A phenylalanine on the surface of a helix lay at the centre of this binding site, with hydrophobic neighbours beside it and acidic residues further along. The target was a nucleotidyltransferase from unclassified Eubacteriales, possibly just one domain of it, and the binder was a nanobody. All structures and effects described here came from computer prediction, and none was confirmed by experiment.

Target sequence: MNSTIILNTIKKYRNNFIEYGISKIGLFGSYINDSNNEESDIDILIKFEEGKKNFDNYISIKFLLEDIFNKKVDLVDEDCIREELKYSILGSVMYV

Starting nanobody: QVQLVESGGGLVQAGGSLRLSCAASGRTFDIVFMGWFRQAPGKEREIVGAINRKIGSIYYADSVRGRVTISRDYAQNTVYLQMNSLKPEDTAVYYCAAGVLIYDYYYNYPVLKRYWGQGTQVTVSS

Backbone model:
Amino acid sequence: MNSTIILNTIKKYRNNFIEYGISKIGLFGSYINDSNNEESDIDILIKFEEGKKNFDNYISIKFLLEDIFNKKVDLVDEDCIREELKYSILGSVMYV
Amino acid sequence: QVQLVESGGGLVQAGGSLRLSCAASGRTFDIVFMGWFRQAPGKEREIVGAINRKIGSIYYADSVRGRVTISRDYAQNTVYLQMNSLKPEDTAVYYCAAGVLIYDYYYNYPVLKRYWGQGTQVTVSS
């Protein structure tokens, strides 16, 4: 499973992200950097619409993505990234 | 449609334990996750914990971490919440919830919809 397949699959479920208040979604980490293997978690970045942040929606989308890909998903909220990691993550993300 | 039935609530002394169960019936094949939420009087509903059906990953809220355990049966249509070291602040109505993929004929892609049980009262006396 490669980044193109992952990104295209995420695009198919876009109505869920809108319904759950997500304005941006993208892929980063090992699947972008060619360092992934069968044990690799899928690293996904999201941003909530202004005023739409809701932890119940966050966890619902995390579990949805895990169901879709049958793998653990590390779902990262853009607004919660530690400052020292922000440049690296945002510079590598491939948005849907 | 998915129906969720909770059981196991009741009155318990502080420091005690309770085990809640939730049985799902109906169109259970498309369940993505099941979990537990609670609502204390005058407060907003909050997640307690949930389990992903396919890969079995589990989330616990920080307020209960280390005191609760989510488990499931092999059919994965029943989930359990074991609650230990209960405190008066755990008093709430506990709701089972399930996220289910719904396929709409007019849209090409499924939509995740959340279903709720009727709730079961847990009261922790001091």
């Amino acid at each position: 499973m490669n980044s193109t397949i992952i990104l295209n699959t995420i695009k198919k479920y876009r109505n869920n992200f809108i319904e759950y208040g997500i304005s941006k979604i993208g892929l980063f980490g090992s699947y972008i950097n060619d360092s992934n293997n069968e044990e690799s978690d899928i690293d996904i970045l999201i941003k909530f619409e202004e005023g739409k942040k809701n932890f119940d929606n966050y966890i619902s989308i995390k579990f949805l993505l895990e169901d879709i890909f049958n793998k653990k998903v590390d779902l990262v909220d853009e607004d919660c990234i530690r400052e020292e990691l922000k440049y690296s993550i945002l510079g590598s993300v491939m948005y849907v | 449609q998915v129906q969720l039935v909770e059981s196991g609530g009741g009155l318990v002394q502080a420091g005690g334990s309770l085990r809640l169960s939730c049985a799902a019936s109906g169109r259970t094949f498309d369940i993505v996750f099941m979990g537990w939420f609670r609502q204390a009087p005058g407060k907003e509903r909050e997640i307690v914990g949930a389990i992903n059906r396919k890969i079995g990953s589990i989330y616990y809220a920080d307020s209960v971490r280390g005191r609760v355990t989510i488990s499931r049966d092999y059919a994965q249509n029943t989930v359990y919440l074991q609650m230990n070291s209960l405190k008066p602040e755990d008093t709430a109505v506990y709701y089972c919830a399930a996220g289910v993929l719904i396929y709409d004929y007019y849209y090409n892609y499924p939509v995740l919809k959340r279903y709720w049980g009727q709730g079961t009262q847990v009261t922790v006396s001091s």

Numbering runs sequentially along each chain, without an antibody scheme. The central phenylalanine was the target's F63, which met the binder's CDR1 and CDR2 loops, while CDR3 reached across to the target's Y13, N16 and Y20. Each step mutated the best design so far, called the reference, and was compared with it. Mutations always refer to the binder.

## Step 1: F33T and R114Q

For F33T with R114Q, the predicted change in binding was a large decrease. In CDR1, F33 had rested against the target's S60 and F63. In CDR3, R114 had lain against the target's Y20 and hydrogen-bonded to N57, S60 and the backbone of D56. The variant could not be placed reliably, so its contacts were unknown. Losing either an aromatic ring or a long, charged hydrogen-bond donor could have been responsible.

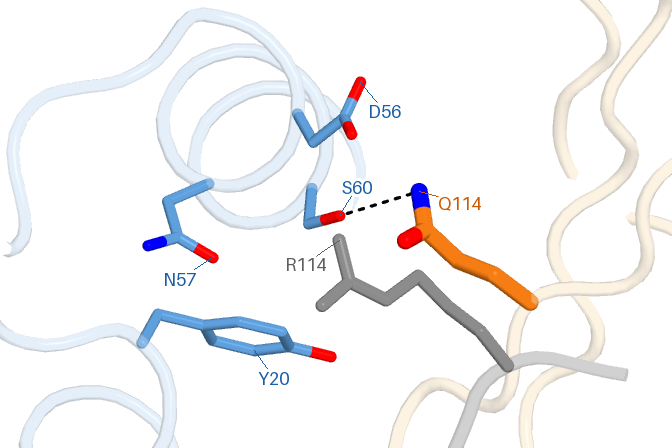
R114Q beside the target's Y20, D56, N57 and S60, with the old side chain gray, the new one orange and target residues blue. Each close-up shows one of several predicted models, with close polar atoms joined by dashes; the text goes by what most predictions agree on, which may be fewer bonds.

## Step 2: A50G and S57A

With A50G and S57A in place, modelled binding was much weaker than for the reference. Both positions lie in CDR2, where A50 had touched the target's F63 and S57 had hydrogen-bonded to E66. Their replacements only grazed those partners, and the binder's V32 and N52 also lost their packing against F63. Removing just a methyl and a hydroxyl seemed to loosen the centre of the site, despite some new contacts elsewhere.

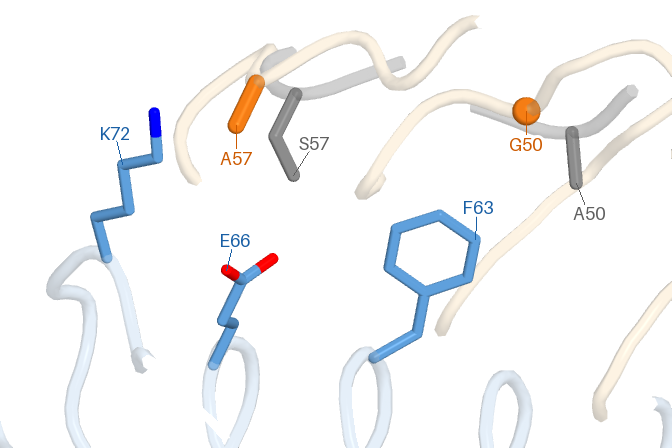
S57A and A50G with the target's F63, E66 and K72.

## Step 3: S57T and R114K

After S57T and R114K, computed binding deteriorated sharply, and no dependable complex emerged. Both swaps look conservative. However, threonine adds a methyl beside the hydroxyl that had bonded to the target's E66, and lysine keeps arginine's charge without its broad, flat hydrogen-bonding group. Either difference might have mattered.

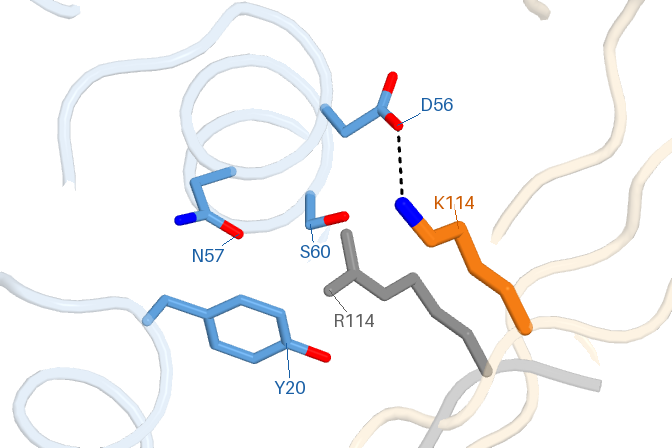
R114K near the target's Y20, D56, N57 and S60.

## Step 4: Y109W and L112N

The CDR3 pair Y109W and L112N brought a large decrease in predicted binding. Y109 had leaned on the target's K12. L112 had nestled among the target's Y20, S60 and L64, while its backbone hydrogen-bonded to N16 and Y20. The variant's position was too uncertain to read. A polar amide would plausibly suit that largely hydrophobic patch poorly, though the bulkier tryptophan could also have interfered.

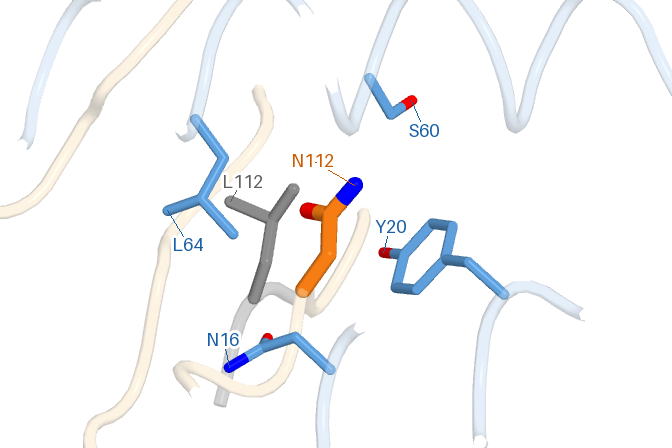
L112N, laid onto the reference's pose, with the target's N16, Y20, S60 and L64.

## Step 5: L101I and L112R

With L101I and L112R, binding was expected to be far weaker than for the reference, again without a trustworthy placement. L101, in CDR3, had only brushed the target's L64 and D67. Arginine at 112 was the likelier problem, since it would bring a charge to the patch around the target's Y20 and L64, but it was not tested alone.

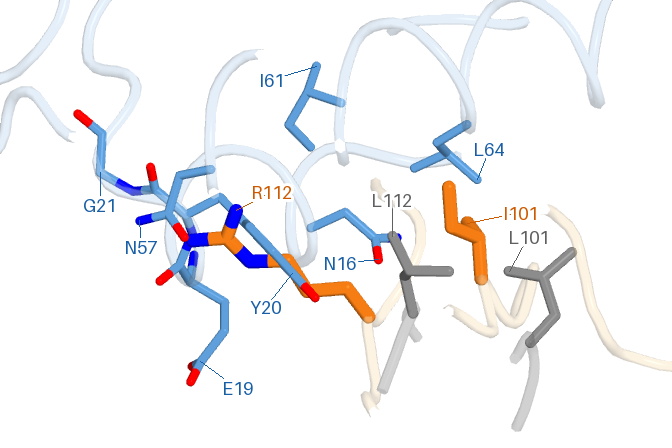
L112R and L101I, laid onto the reference's pose, with target residues including N16, Y20, I61 and L64.

## Step 6: Y59M and V111N

Following Y59M and V111N, modelled binding deteriorated. In CDR2, Y59 had covered the target's F55 and I59, and the flexible methionine kept these while reaching Y58, K62 and F63. Position 111 in CDR3 stayed marginal, near the target's N16. Elsewhere, the binder's F33 lost contact with S60, and its N52 and L112 lost hydrogen bonds to F63 and N16. Those losses may have outweighed both methionine's wider reach and a new salt bridge from the binder's R114 to D56.

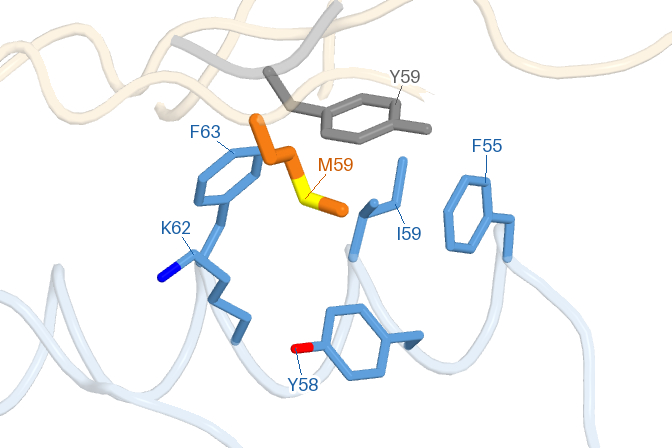
Y59M against the target's F55, Y58, I59, K62 and F63.

## Step 7: K54P and Y59F

For K54P with Y59F, the prediction was a decrease in binding. The new phenylalanine preserved the packing against the target's F55 and I59. Proline in CDR2 still touched the target's D67, but lacked the salt bridge and the hydrogen bond to its backbone that lysine had made. The binder's N52 also switched its hydrogen bond from F63 to E66. The contacts thus pointed toward K54P, without proving it responsible.

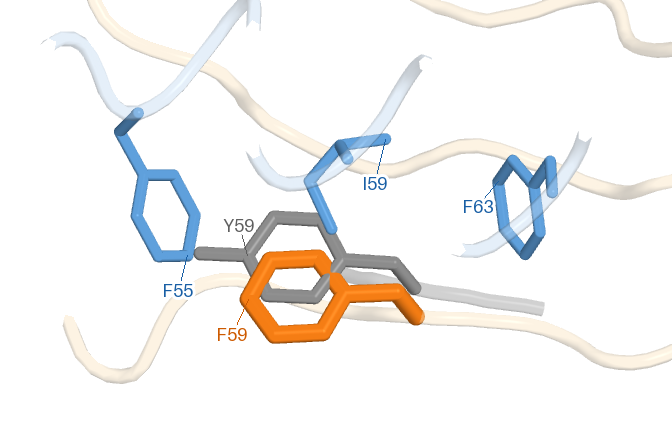
Y59F with the target's F55, I59 and F63.

## Step 8: K113V

With K113V alone, computed binding was far weaker than for the reference, and the complex became uncertain. This CDR3 lysine had hardly reached the target's Y20, so its contacts did not explain the result. A beta-branched valine might have disturbed the loop between L112 and R114.

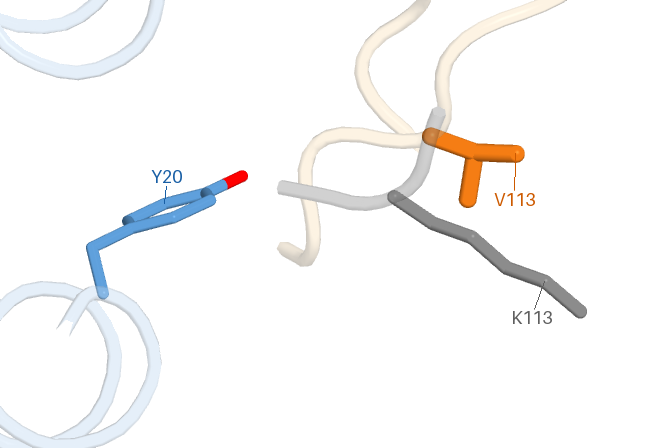
K113V near the target's Y20.

## Step 9: F33V and P110N

After F33V and P110N, predicted binding deteriorated greatly, with no reliable arrangement of the two proteins. P110, in CDR3, had rested on the target's Y13 and made a backbone hydrogen bond to N16. Asparagine would make the loop more flexible, while valine at 33 would cover less of the target's F63. This pair could not separate the two effects.

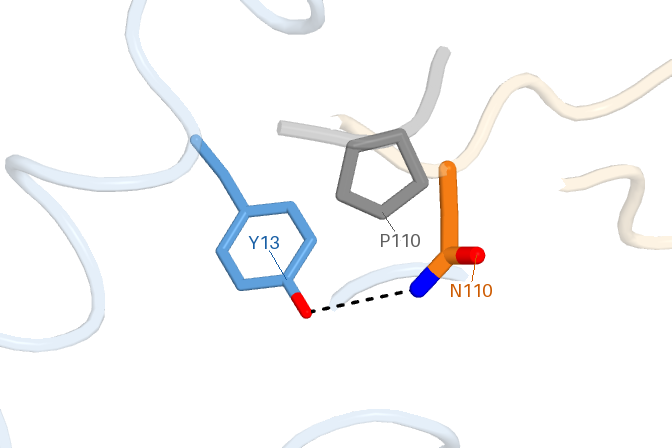
P110N beside the target's Y13.

## Step 10: Y109R

Y109R produced a large decrease in modelled binding. Tyrosine had lain against the target's K12, whereas arginine merely skimmed N15, N16 and E19. The binder also lost F33's contact with S60, N52's hydrogen bond to F63 and L112's backbone bond to N16. A positive charge near the target's lysine may have been unwelcome, and the disturbance appeared to spread across the interface.

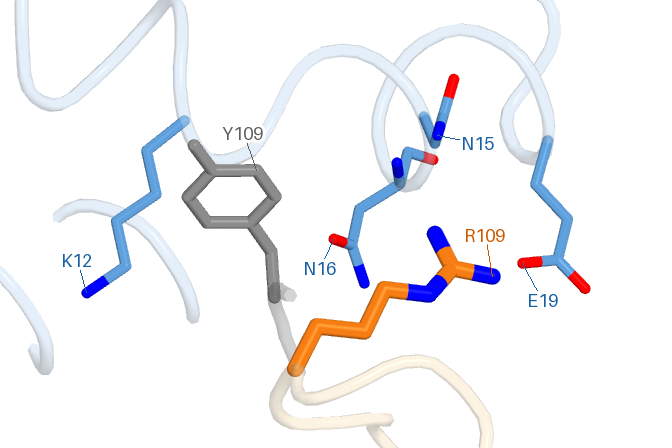
Y109R with the target's K12, N15, N16 and E19.

## Step 11: F33A and L112F

With F33A and L112F in place, expected binding was much weaker than for the reference, and no credible complex formed. Alanine removed the ring that had met the target's S60 and F63, while phenylalanine added bulk where leucine had met Y20 and L64. Either a gap or crowding was conceivable.

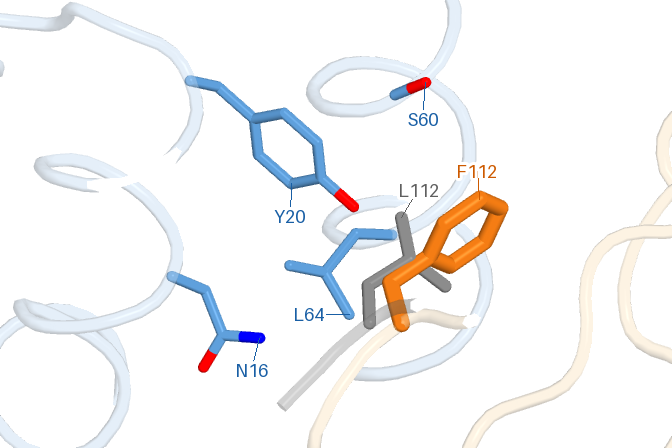
L112F among the target's N16, Y20, S60 and L64.

## Step 12: L112F

After L112F alone, predicted binding improved, and this design became the reference. Phenylalanine retained leucine's backbone bonds and its packing against the target's Y20, S60 and L64, and it also lay against N16. The binder's L101 gained contact with Y13, although its Y109 left K12 and its R114 lost the bond to D56's backbone. The larger hydrophobic side chain probably filled the patch better. This also implicated F33A in the previous step's decline.

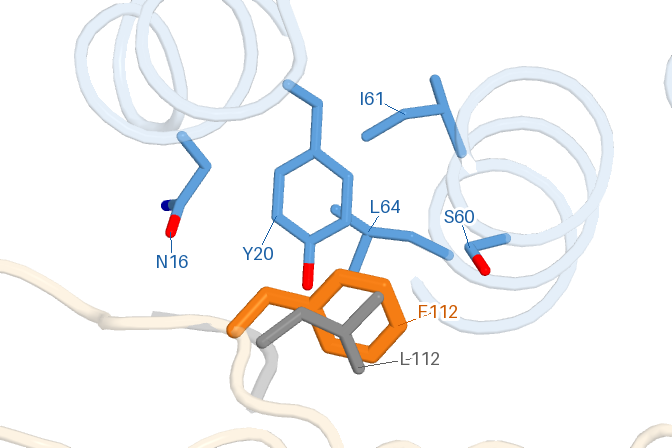
L112F with the target's N16, Y20, S60, I61 and L64.

## Step 13: N52Q and I55T

For N52Q with I55T, both in CDR2, the computed change in binding was an increase, and both were carried forward. The longer glutamine kept asparagine's packing and hydrogen bond with the target's F63 and also reached E66. Threonine gave up isoleucine's contacts with the target's N70 and K72, stayed against E66 and K71, and added a hydrogen bond to E66. A hydroxyl plausibly suited that acidic neighbour better than hydrocarbon did, though the credit belonged to the pair.

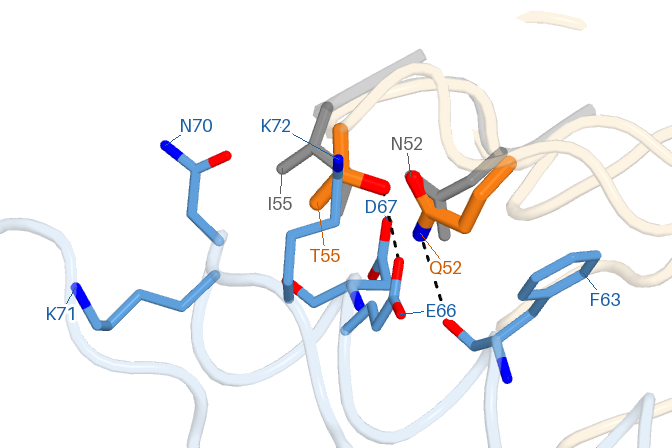
I55T and N52Q with the target's F63, E66, D67, N70, K71 and K72.

## Step 14: G99N and P110N

With G99N and P110N in CDR3, modelled binding was stronger than for the reference, which this design replaced. G99 had made no lasting contact, but N99 hydrogen-bonded to the target's Y20. N110 stayed against Y13 and made backbone bonds to N15 as well as N16; unlike proline, asparagine has a backbone NH to donate. The binder's F112 lost its backbone bonds, its R114 exchanged a bond to N57 for a salt bridge with D56, and its S57 came against F63. That P110N was tolerated here cast suspicion on F33V in step 9, although the surrounding sequence had since changed.

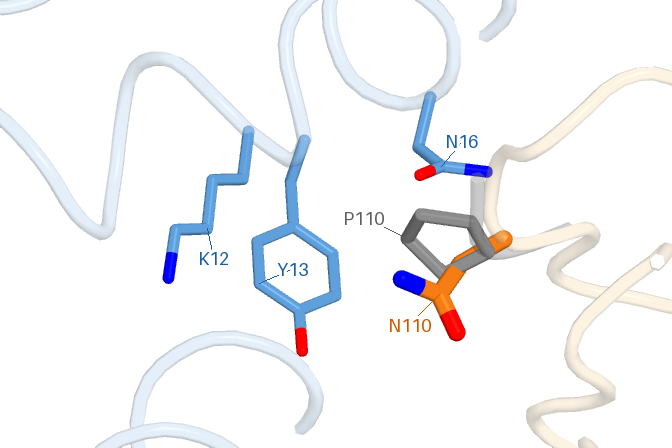
P110N with the target's K12, Y13 and N16.

## Step 15: S57G and F112L

After S57G and F112L, predicted binding deteriorated, so neither was kept. Glycine lost serine's hydrogen bond to the target's E66 and scarcely reached F63, while the binder's Q52 and T55 lost their hydrogen bonds to F63 and E66. Leucine regained a backbone bond to the target's N16 but no longer touched S60. Both mutations probably contributed, in keeping with steps 2 and 12.

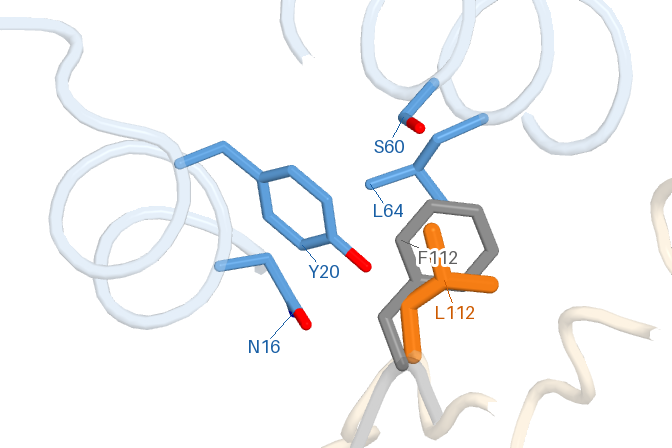
F112L with the target's N16, Y20, S60 and L64.

## Step 16: Q52W and R114N

Q52W with R114N gave a large decrease in computed binding, and the variant could not be positioned with confidence. Tryptophan may have been too bulky where glutamine had fitted against the target's F63 and E66. The short, neutral asparagine could not have reproduced arginine's salt bridge with D56. Their shares of the loss remained unresolved.

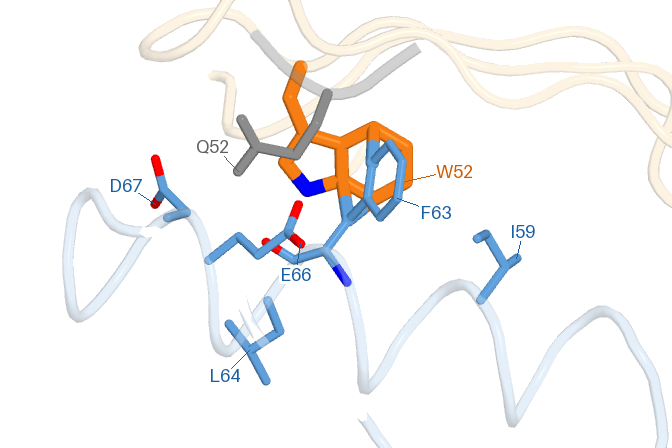
Q52W with the target's I59, F63, L64, E66 and D67.

## The resulting design

The best design came from step 14 and carried N52Q, I55T, G99N, P110N and L112F. It was predicted to bind far better than the starting nanobody, with a confidently modelled interface.

Final sequence: QVQLVESGGGLVQAGGSLRLSCAASGRTFDIVFMGWFRQAPGKEREIVGAIQRKTGSIYYADSVRGRVTISRDYAQNTVYLQMNSLKPEDTAVYYCAANVLIYDYYYNYNVFKRYWGQGTQVTVSS

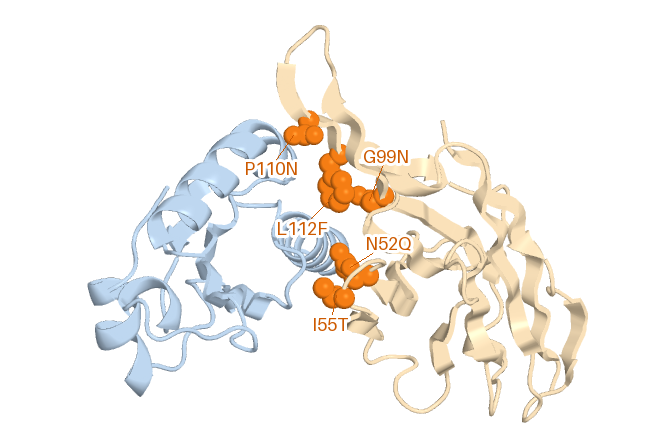
The whole final complex, with the target pale blue, the binder pale orange and side chains that differ from the start shown as orange spheres.

The predictions favor a binder that covers the target's hydrophobic surface and meets its edges with polar groups. On the binder, that means aromatic F33 and small A50 against the target's F63, Y59 over F55 and I59, and phenylalanine at 112 against Y20 and L64. Around these, they favor Q52 bonding to the backbone of the target's F63, hydroxyls at 55 and 57 for E66, and positive K54 and R114 for D67 and D56. Asparagines at 99 and 110 together suit the target's Y20, N15 and N16.

The predictions argue most directly against Y109R, K113V and removing the ring at 33. Since the other evidence came from paired mutations, they caution more tentatively against polar residues at 112, proline at 54, tryptophan at 52, and replacing S57, Y59 or R114, even with similar side chains.